A walk through mutations in an antibody Fv against hereditary hemochromatosis protein

The target was the Ig-like C1-type domain of human hereditary hemochromatosis protein.

Target sequence: PPLVKVTHHVTSSVTTLRCRALNYYPQNITMKWLKDKQPMDAKEFEPKDVLPNGDGTYQGWITLAVPPGEEQRYTCQVEHPGLDQPLIVIWE

Starting Fv, with heavy and light chains each numbered sequentially: VH: QITLKESGPTLVKPTQTLTLTCTFSGFSFSKYFVEVSWIRQPPGKALEWLASIYSNYPDAYNPSLKSRLTVTKDTSKNQVVLTMTNMDPVDTATYYCARGGDFGLDYWGQGTLVTVSS VL: DIQMTQSPSSLSTSVGDRVTITCRASQDILVMLAWYQQKPGKAPKLLIYDGDILHSGVASRFSGSGSGTDFTFTISSLQPEDVATYFCQQEFFIRITFGQGTKLEIK

The predicted pose of the binder on its target:
Amino acid sequence: PPLVKVTHHVTSSVTTLRCRALNYYPQNITMKWLKDKQPMDAKEFEPKDVLPNGDGTYQGWITLAVPPGEEQRYTCQVEHPGLDQPLIVIWE
Amino acid sequence: QITLKESGPTLVKPTQTLTLTCTFSGFSFSKYFVEVSWIRQPPGKALEWLASIYSNYPDAYNPSLKSRLTVTKDTSKNQVVLTMTNMDPVDTATYYCARGGDFGLDYWGQGTLVTVSS
Amino acid sequence: DIQMTQSPSSLSTSVGDRVTITCRASQDILVMLAWYQQKPGKAPKLLIYDGDILHSGVASRFSGSGSGTDFTFTISSLQPEDVATYFCQQEFFIRITFGQGTKLEIK
């Protein structure tokens, strides 16, 4: 199953959230952002990137620019064959 | 504030099992993402990662040492325990525990030197 | 696993000089690299993460750059208190690996 980690970077006017799914197999994964617990349209954030780790596992991520101070409104949802139900993670 | 401290024996004999405890404060495994890692450093040598333990993910081990290592956690006591079997003089090192934050290993214990000799 | 190679292994220079240390990864790790400072007898201290972002409380004379496989750590003007061993660590894969370290001394 994926290890999911959400981090953020703050610039002067924009906060970028990154949701990473680490060390998972198989490659199939669905990742999306939720705003106020509502799924965001895929066109509202950057498409996911997926890379092989070199040992048969994968990692992937999605990013989202949000207004500073609104980070807590956003959560990352991950679906993967190795998870019994969707995993929902917020930045802490 | 966040602190970590390693404790356990400072001298073990070859073939014995080493058990080290990392006691920490200022964070807990009740949060979704928490990582505590064990790293060792032989005197004058490079850092070598041993194992990591997470709140919600299987333990990770250095593949070259995996058969000798076990990590466990006690969330009620804010402790992580490293067990390393079949110690050898080449395992003499300072052993650290460190927290993985959002980025990198941002807090480290002071380290404990473990000497393996007969 | 990802091998991290640092250069040089040791370095001796003067107060006020610019110091440059490099770290090369055996595969593309994007920008996912951290730099640590370790003074004698002390635990390592995180200085830089994600290749170029200073950790809280770290002096501005320290900086990082690079992406992919080649990364650089710079001290813009060496101070006496910067005598230490410096090392990199890749943040890309969960099996942590470190560079072998660069020992920095003042002539």

All structures and binding effects described here came from computation, and none was measured.

Mutant 1. The predicted affinity of the heavy D102W mutant came out about even with that of the starting design, the first template. In CDR-H3, Asp102 had rested against target Thr7. The larger tryptophan instead reached target Lys5, Val6, Val89 and Glu92, hydrogen bonding to the last. Elsewhere, heavy Arg99 gained a salt bridge to target Glu92 while light Asp50 lost one to target Arg18. Gains and losses may have cancelled, and the template was retained.

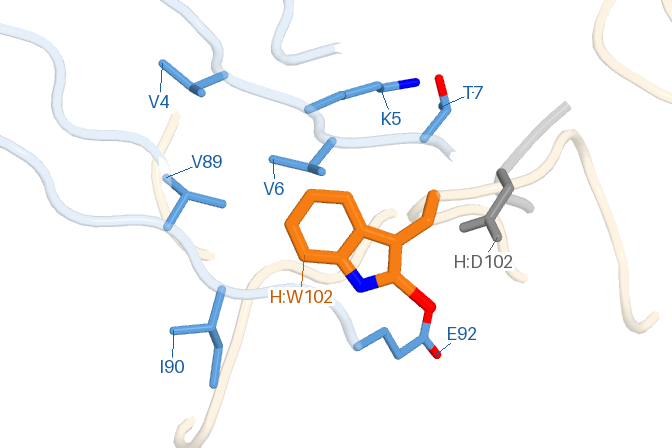
Heavy D102W near target Lys5, Thr7, Val89 and Glu92, with the old side chain gray, the new one orange and target residues blue. These views use one predicted model apiece and draw its polar contacts as dashes; the description keeps to bonds found in a majority of the models.

Mutant 2. With heavy Y57L, the Fv was predicted to bind far worse than the template. Tyr57, in CDR-H2, had lain against target Pro2 and Leu3 and hydrogen bonded to the backbone and side chain of target Asn23. The leucine could not be placed reliably, so its contacts were unknown. Losing both the ring and the hydroxyl plausibly explained the drop, and tyrosine stayed.

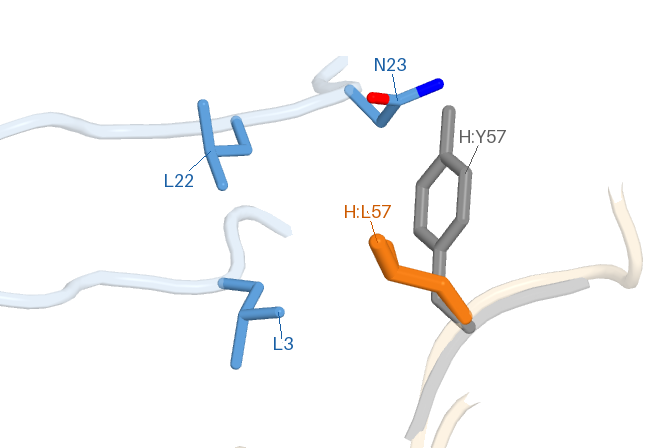
Heavy Y57L near target Leu3, Leu22 and Asn23, with the old binder superimposed on the new pose.

Mutant 3. For light M32D with light I53L, modelled binding remained roughly unchanged from the template. In CDR-L1, Met32 had touched target Arg20, and aspartate formed salt bridges with both Arg18 and Arg20. However, light Asp50 lost its own bridge to target Arg18, so the new charge may partly have replaced an existing interaction. In CDR-L2, Leu53 met target His9 as isoleucine had. Neither mutation was kept.

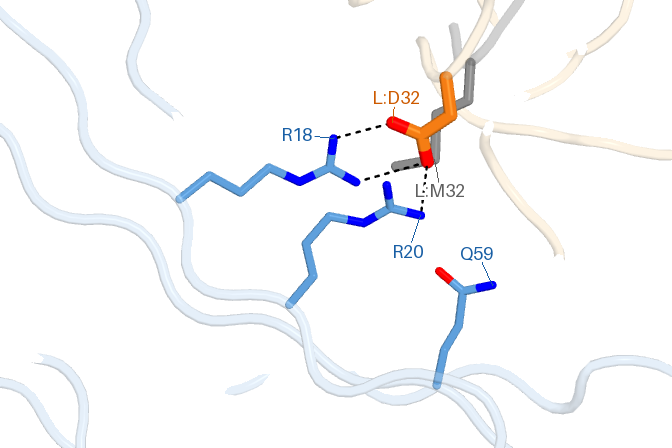
Light M32D near target Arg18, Arg20 and Gln59.

Mutant 4. The prediction for light D50Y read as a loss in affinity against the template. Asp50, in CDR-L2, had contacted and hydrogen bonded to target His9 and paired with the charge of target Arg18. No dependable pose emerged for the tyrosine. A bulky neutral ring cannot make that salt bridge, which may have contributed to the loss. The mutation was dropped.

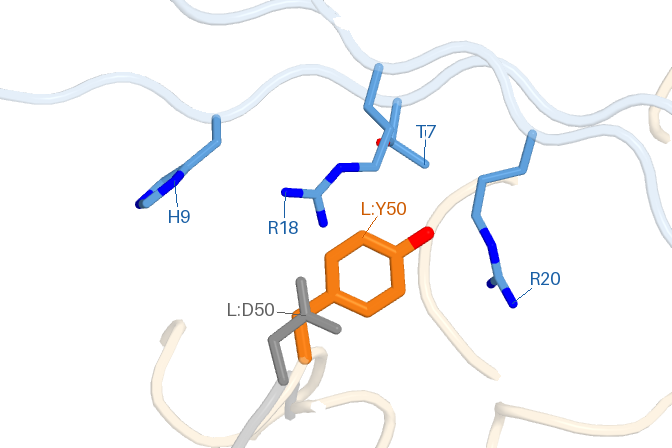
Light D50Y near target Thr7, His9, Arg18 and Arg20.

Mutant 5. The template was altered by light M32Y, and its predicted grip on the target tightened. Tyrosine preserved methionine's contact with target Arg20 and added a hydrogen bond to target Arg18. Aromatic rings can lie against the flat, charged end of arginine, so the ring, the new bond or both may have helped. This mutant became the template.

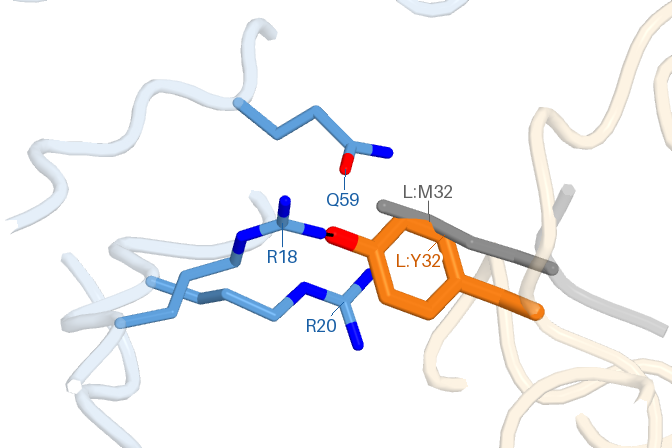
Light M32Y near target Arg18, Arg20 and Gln59.

Mutant 6. With light L30H and light Y32F together, computed affinity came out ahead of the template's. In CDR-L1, Leu30 had touched target Leu51 and Trp61, whereas histidine kept only Trp61. Phe32 gave up the hydrogen bond to target Arg18 but packed against Arg18, Arg20 and Trp61, suggesting that the hydroxyl was dispensable. Light Gln27 also gained hydrogen bonds to the backbone of target Pro52 and Asn53, although heavy Glu35 lost a salt bridge to target Lys5. Neither mutation could be credited alone, and both were carried forward.

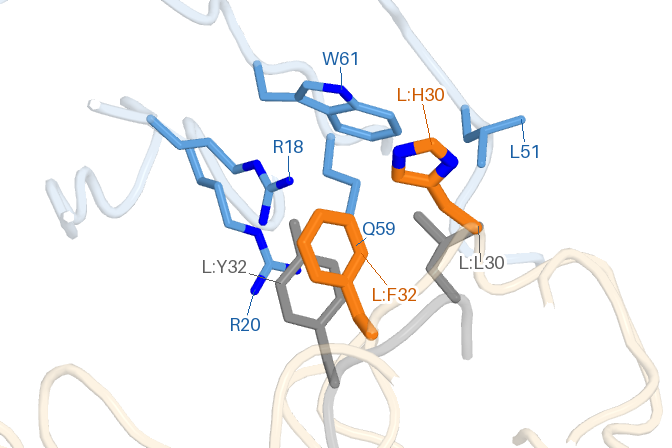
Light L30H and Y32F near target Arg18, Arg20, Leu51 and Trp61.

Mutant 7. Once light I53H was made, the Fv was expected to bind better than the template. Both side chains touched target His9, but histidine's polar ring may have suited that neighbour better. The benefit could also have been indirect: light Tyr49, a framework residue, gained a hydrogen bond to target His9, the heavy Asp102 backbone bonded to target Lys5, and heavy Phe103 reached target Thr7. His53 joined the template.

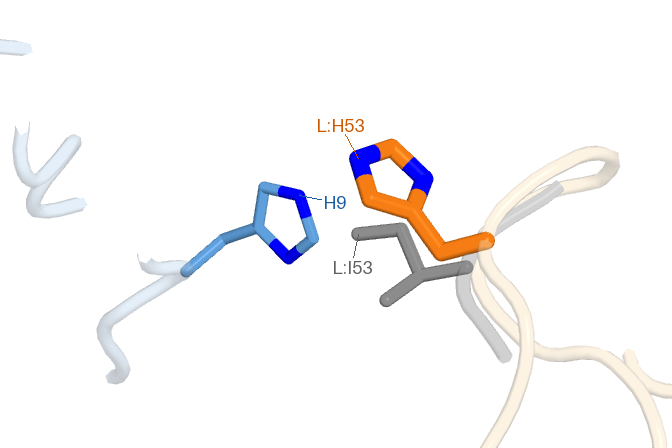
Light I53H beside target His9.

Mutant 8. For light H53Y, predicted binding deteriorated relative to the template. Tyrosine still met target His9 and extended to Thr11, and light Tyr49 and Asp50 gained contacts with target His9. In CDR-H3, however, heavy Asp102 lost its backbone bond to target Lys5, and heavy Phe103 left target Thr7 and His8. The larger ring seemed to gain local contact at that loop's expense, and histidine was retained.

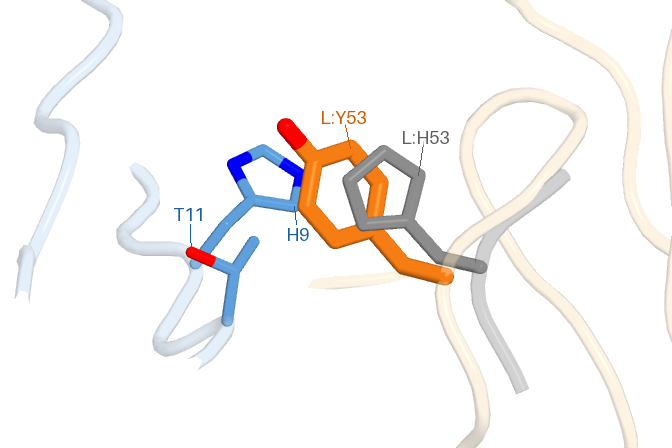
Light H53Y near target His9 and Thr11.

Mutant 9. The computed verdict on light Q27D with light E91W was a large loss in affinity from the template. Gln27, in CDR-L1, had hydrogen bonded to the backbone of target Pro52 and Asn53, while the shorter aspartate found no lasting partner. At position 91, in CDR-L3, the backbone bond to target Arg20 survived. Farther away, heavy Tyr57 lost its hydrogen bonds to target Pro1 and Asn23, though heavy Tyr32 gained one to target Glu92. This mutant alone could not apportion the damage, and both mutations were discarded.

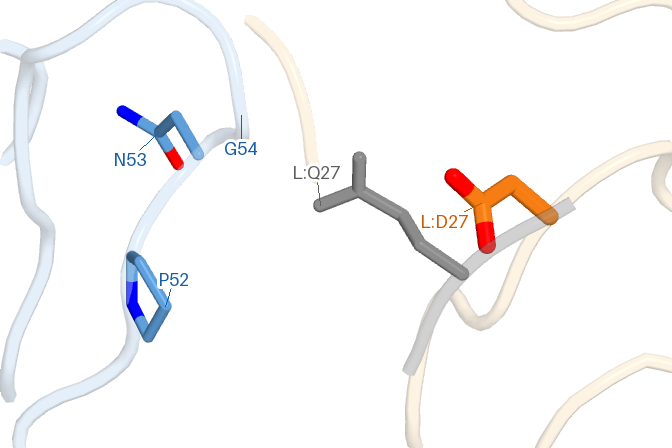
Light Q27D near target Pro52, Asn53 and Gly54.

Mutant 10. Heavy K31R was introduced into the template, and the modelled grip loosened. In CDR-H1, Lys31 had leaned on target Glu92, whereas arginine hydrogen bonded to that residue's backbone. Heavy Gly101 and Asp102 lost their backbone bonds to target Lys5, and a new salt bridge from Asp102 to that lysine apparently did not compensate. Even a swap that conserved charge rearranged contacts in another loop. Lys31 stayed.

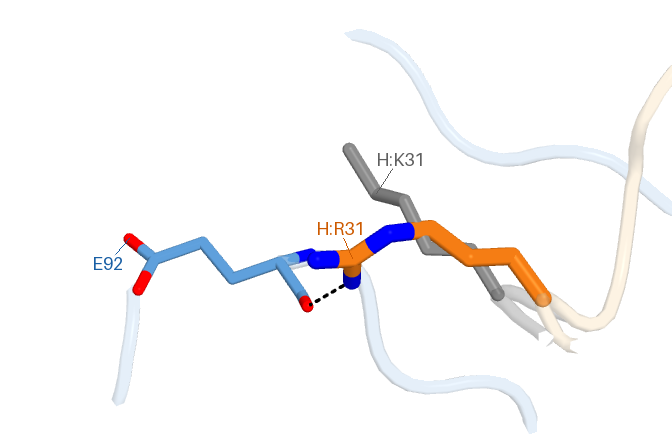
Heavy K31R beside target Glu92.

Mutant 11. Set against the template, the predicted affinity of light F93L came out slightly behind. Phe93, in CDR-L3, had covered target Asn53 and Asp55, while the smaller leucine reached only Asn53. Heavy Asp102 also came close to the like-charged target Glu92, and heavy Tyr57 lost its bonds to the target backbone. The small penalty suggested that leucine could do part of the ring's job, but it was not adopted.

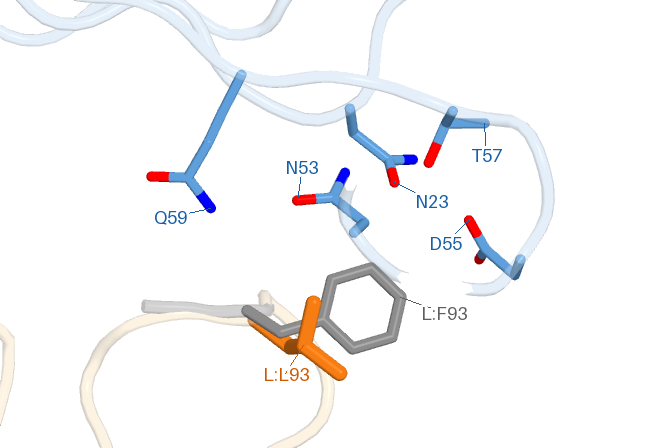
Light F93L near target Asn23, Asn53, Asp55 and Gln59.

Mutant 12. With light E91W alone, the Fv was predicted to bind worse than the template. The backbone bond to target Arg20 again persisted, so the residue's own contact did not explain the result. Heavy Gly101 and Asp102 lost their backbone bonds to target Lys5, hinting that the added bulk or lost charge disturbed CDR-H3. The drop was smaller than in mutant 9, implying that Q27D had added harm there. Glu91 remained.

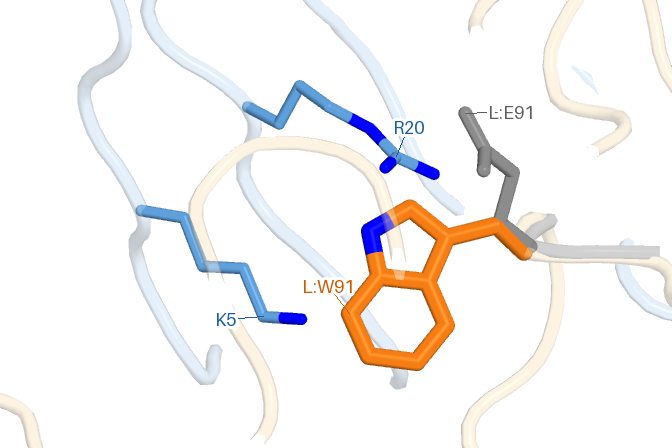
Light E91W near target Lys5 and Arg20.

Mutant 13. For light Q27L with light F32G, computed binding deteriorated sharply from the template. Leucine could not supply glutamine's hydrogen bonds to target Pro52 and Asn53, and glycine had no side chain to lay against target Arg18, Arg20 and Trp61. Neither new residue held a stable contact, and the Fv shifted on the target. Their separate effects were unresolved, and neither was kept.

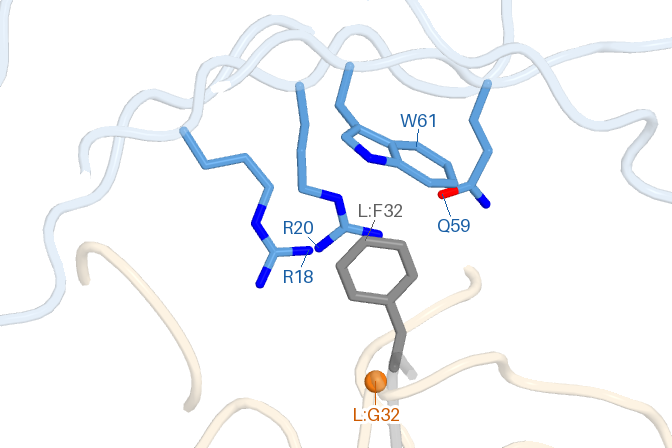
Light F32G near target Arg18, Arg20, Gln59 and Trp61.

Mutant 14. The prediction for heavy Y32P read as a large loss in affinity against the template. This CDR-H1 tyrosine had covered the hydrophobic target residues Leu87 and Val89, whereas proline made no consistent contact. Neighbouring heavy Phe33 moved from target Leu3 and Lys5 to Val89. Proline restricts the backbone, so it may have reshaped the loop as well as removing the ring. The template was left unchanged.

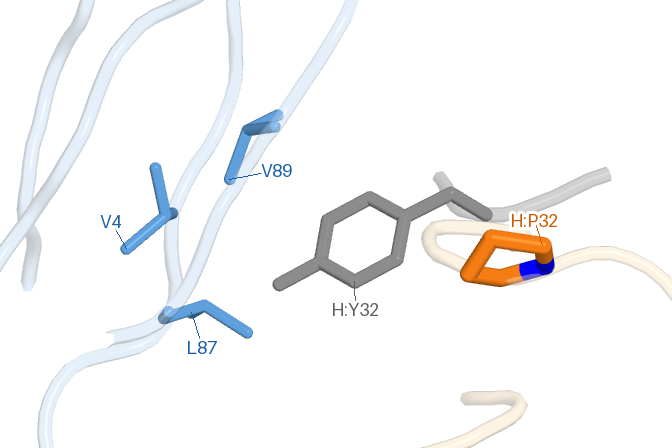
Heavy Y32P near target Val4, Leu87 and Val89.

The best design overall was mutant 7, carrying light L30H, M32F and I53H relative to the start. It was predicted to bind far better than the starting Fv, with moderate confidence in the modelled interface.

Final sequence: VH: QITLKESGPTLVKPTQTLTLTCTFSGFSFSKYFVEVSWIRQPPGKALEWLASIYSNYPDAYNPSLKSRLTVTKDTSKNQVVLTMTNMDPVDTATYYCARGGDFGLDYWGQGTLVTVSS VL: DIQMTQSPSSLSTSVGDRVTITCRASQDIHVFLAWYQQKPGKAPKLLIYDGDHLHSGVASRFSGSGSGTDFTFTISSLQPEDVATYFCQQEFFIRITFGQGTKLEIK

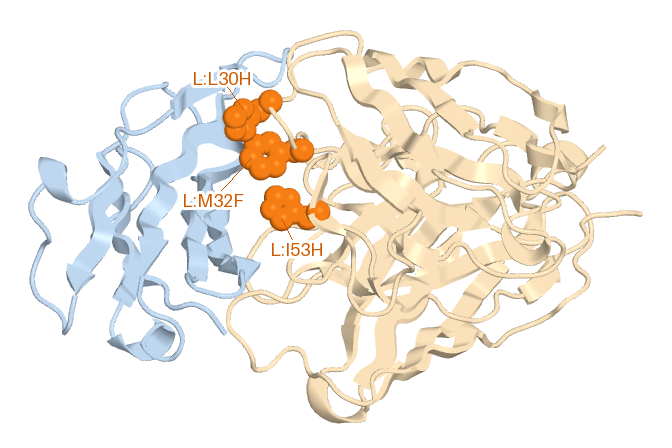
The whole final complex, with the target pale blue, the binder pale orange and side chains that differ from the start shown as orange spheres.

Against this target, the predictions favored an aromatic ring at light 32, facing target Arg18, Arg20 and Trp61. Phenylalanine there did best, in company with light His30. Beside target His9, they preferred histidine at light 53 to isoleucine or tyrosine. They also supported keeping light Asp50 for target Arg18, light Gln27 for the target backbone and, more mildly, light Phe93. On the heavy chain, they favored Tyr32 over target Leu87 and Val89, and Tyr57 for packing and hydrogen bonding around target Leu3 and Asn23. Heavy Phe33 and Phe103 and light Phe92 and Arg95 also lined the interface but were untested.

The predictions disfavored trading the contacting rings for leucine, proline or probably glycine. They also went against the larger side chains tried at light 53, light 91 and heavy 31, each of which came with lost hydrogen bonding between the CDR-H3 backbone and target Lys5. New contacts, even salt bridges, often brought no predicted gain when existing ones were given up.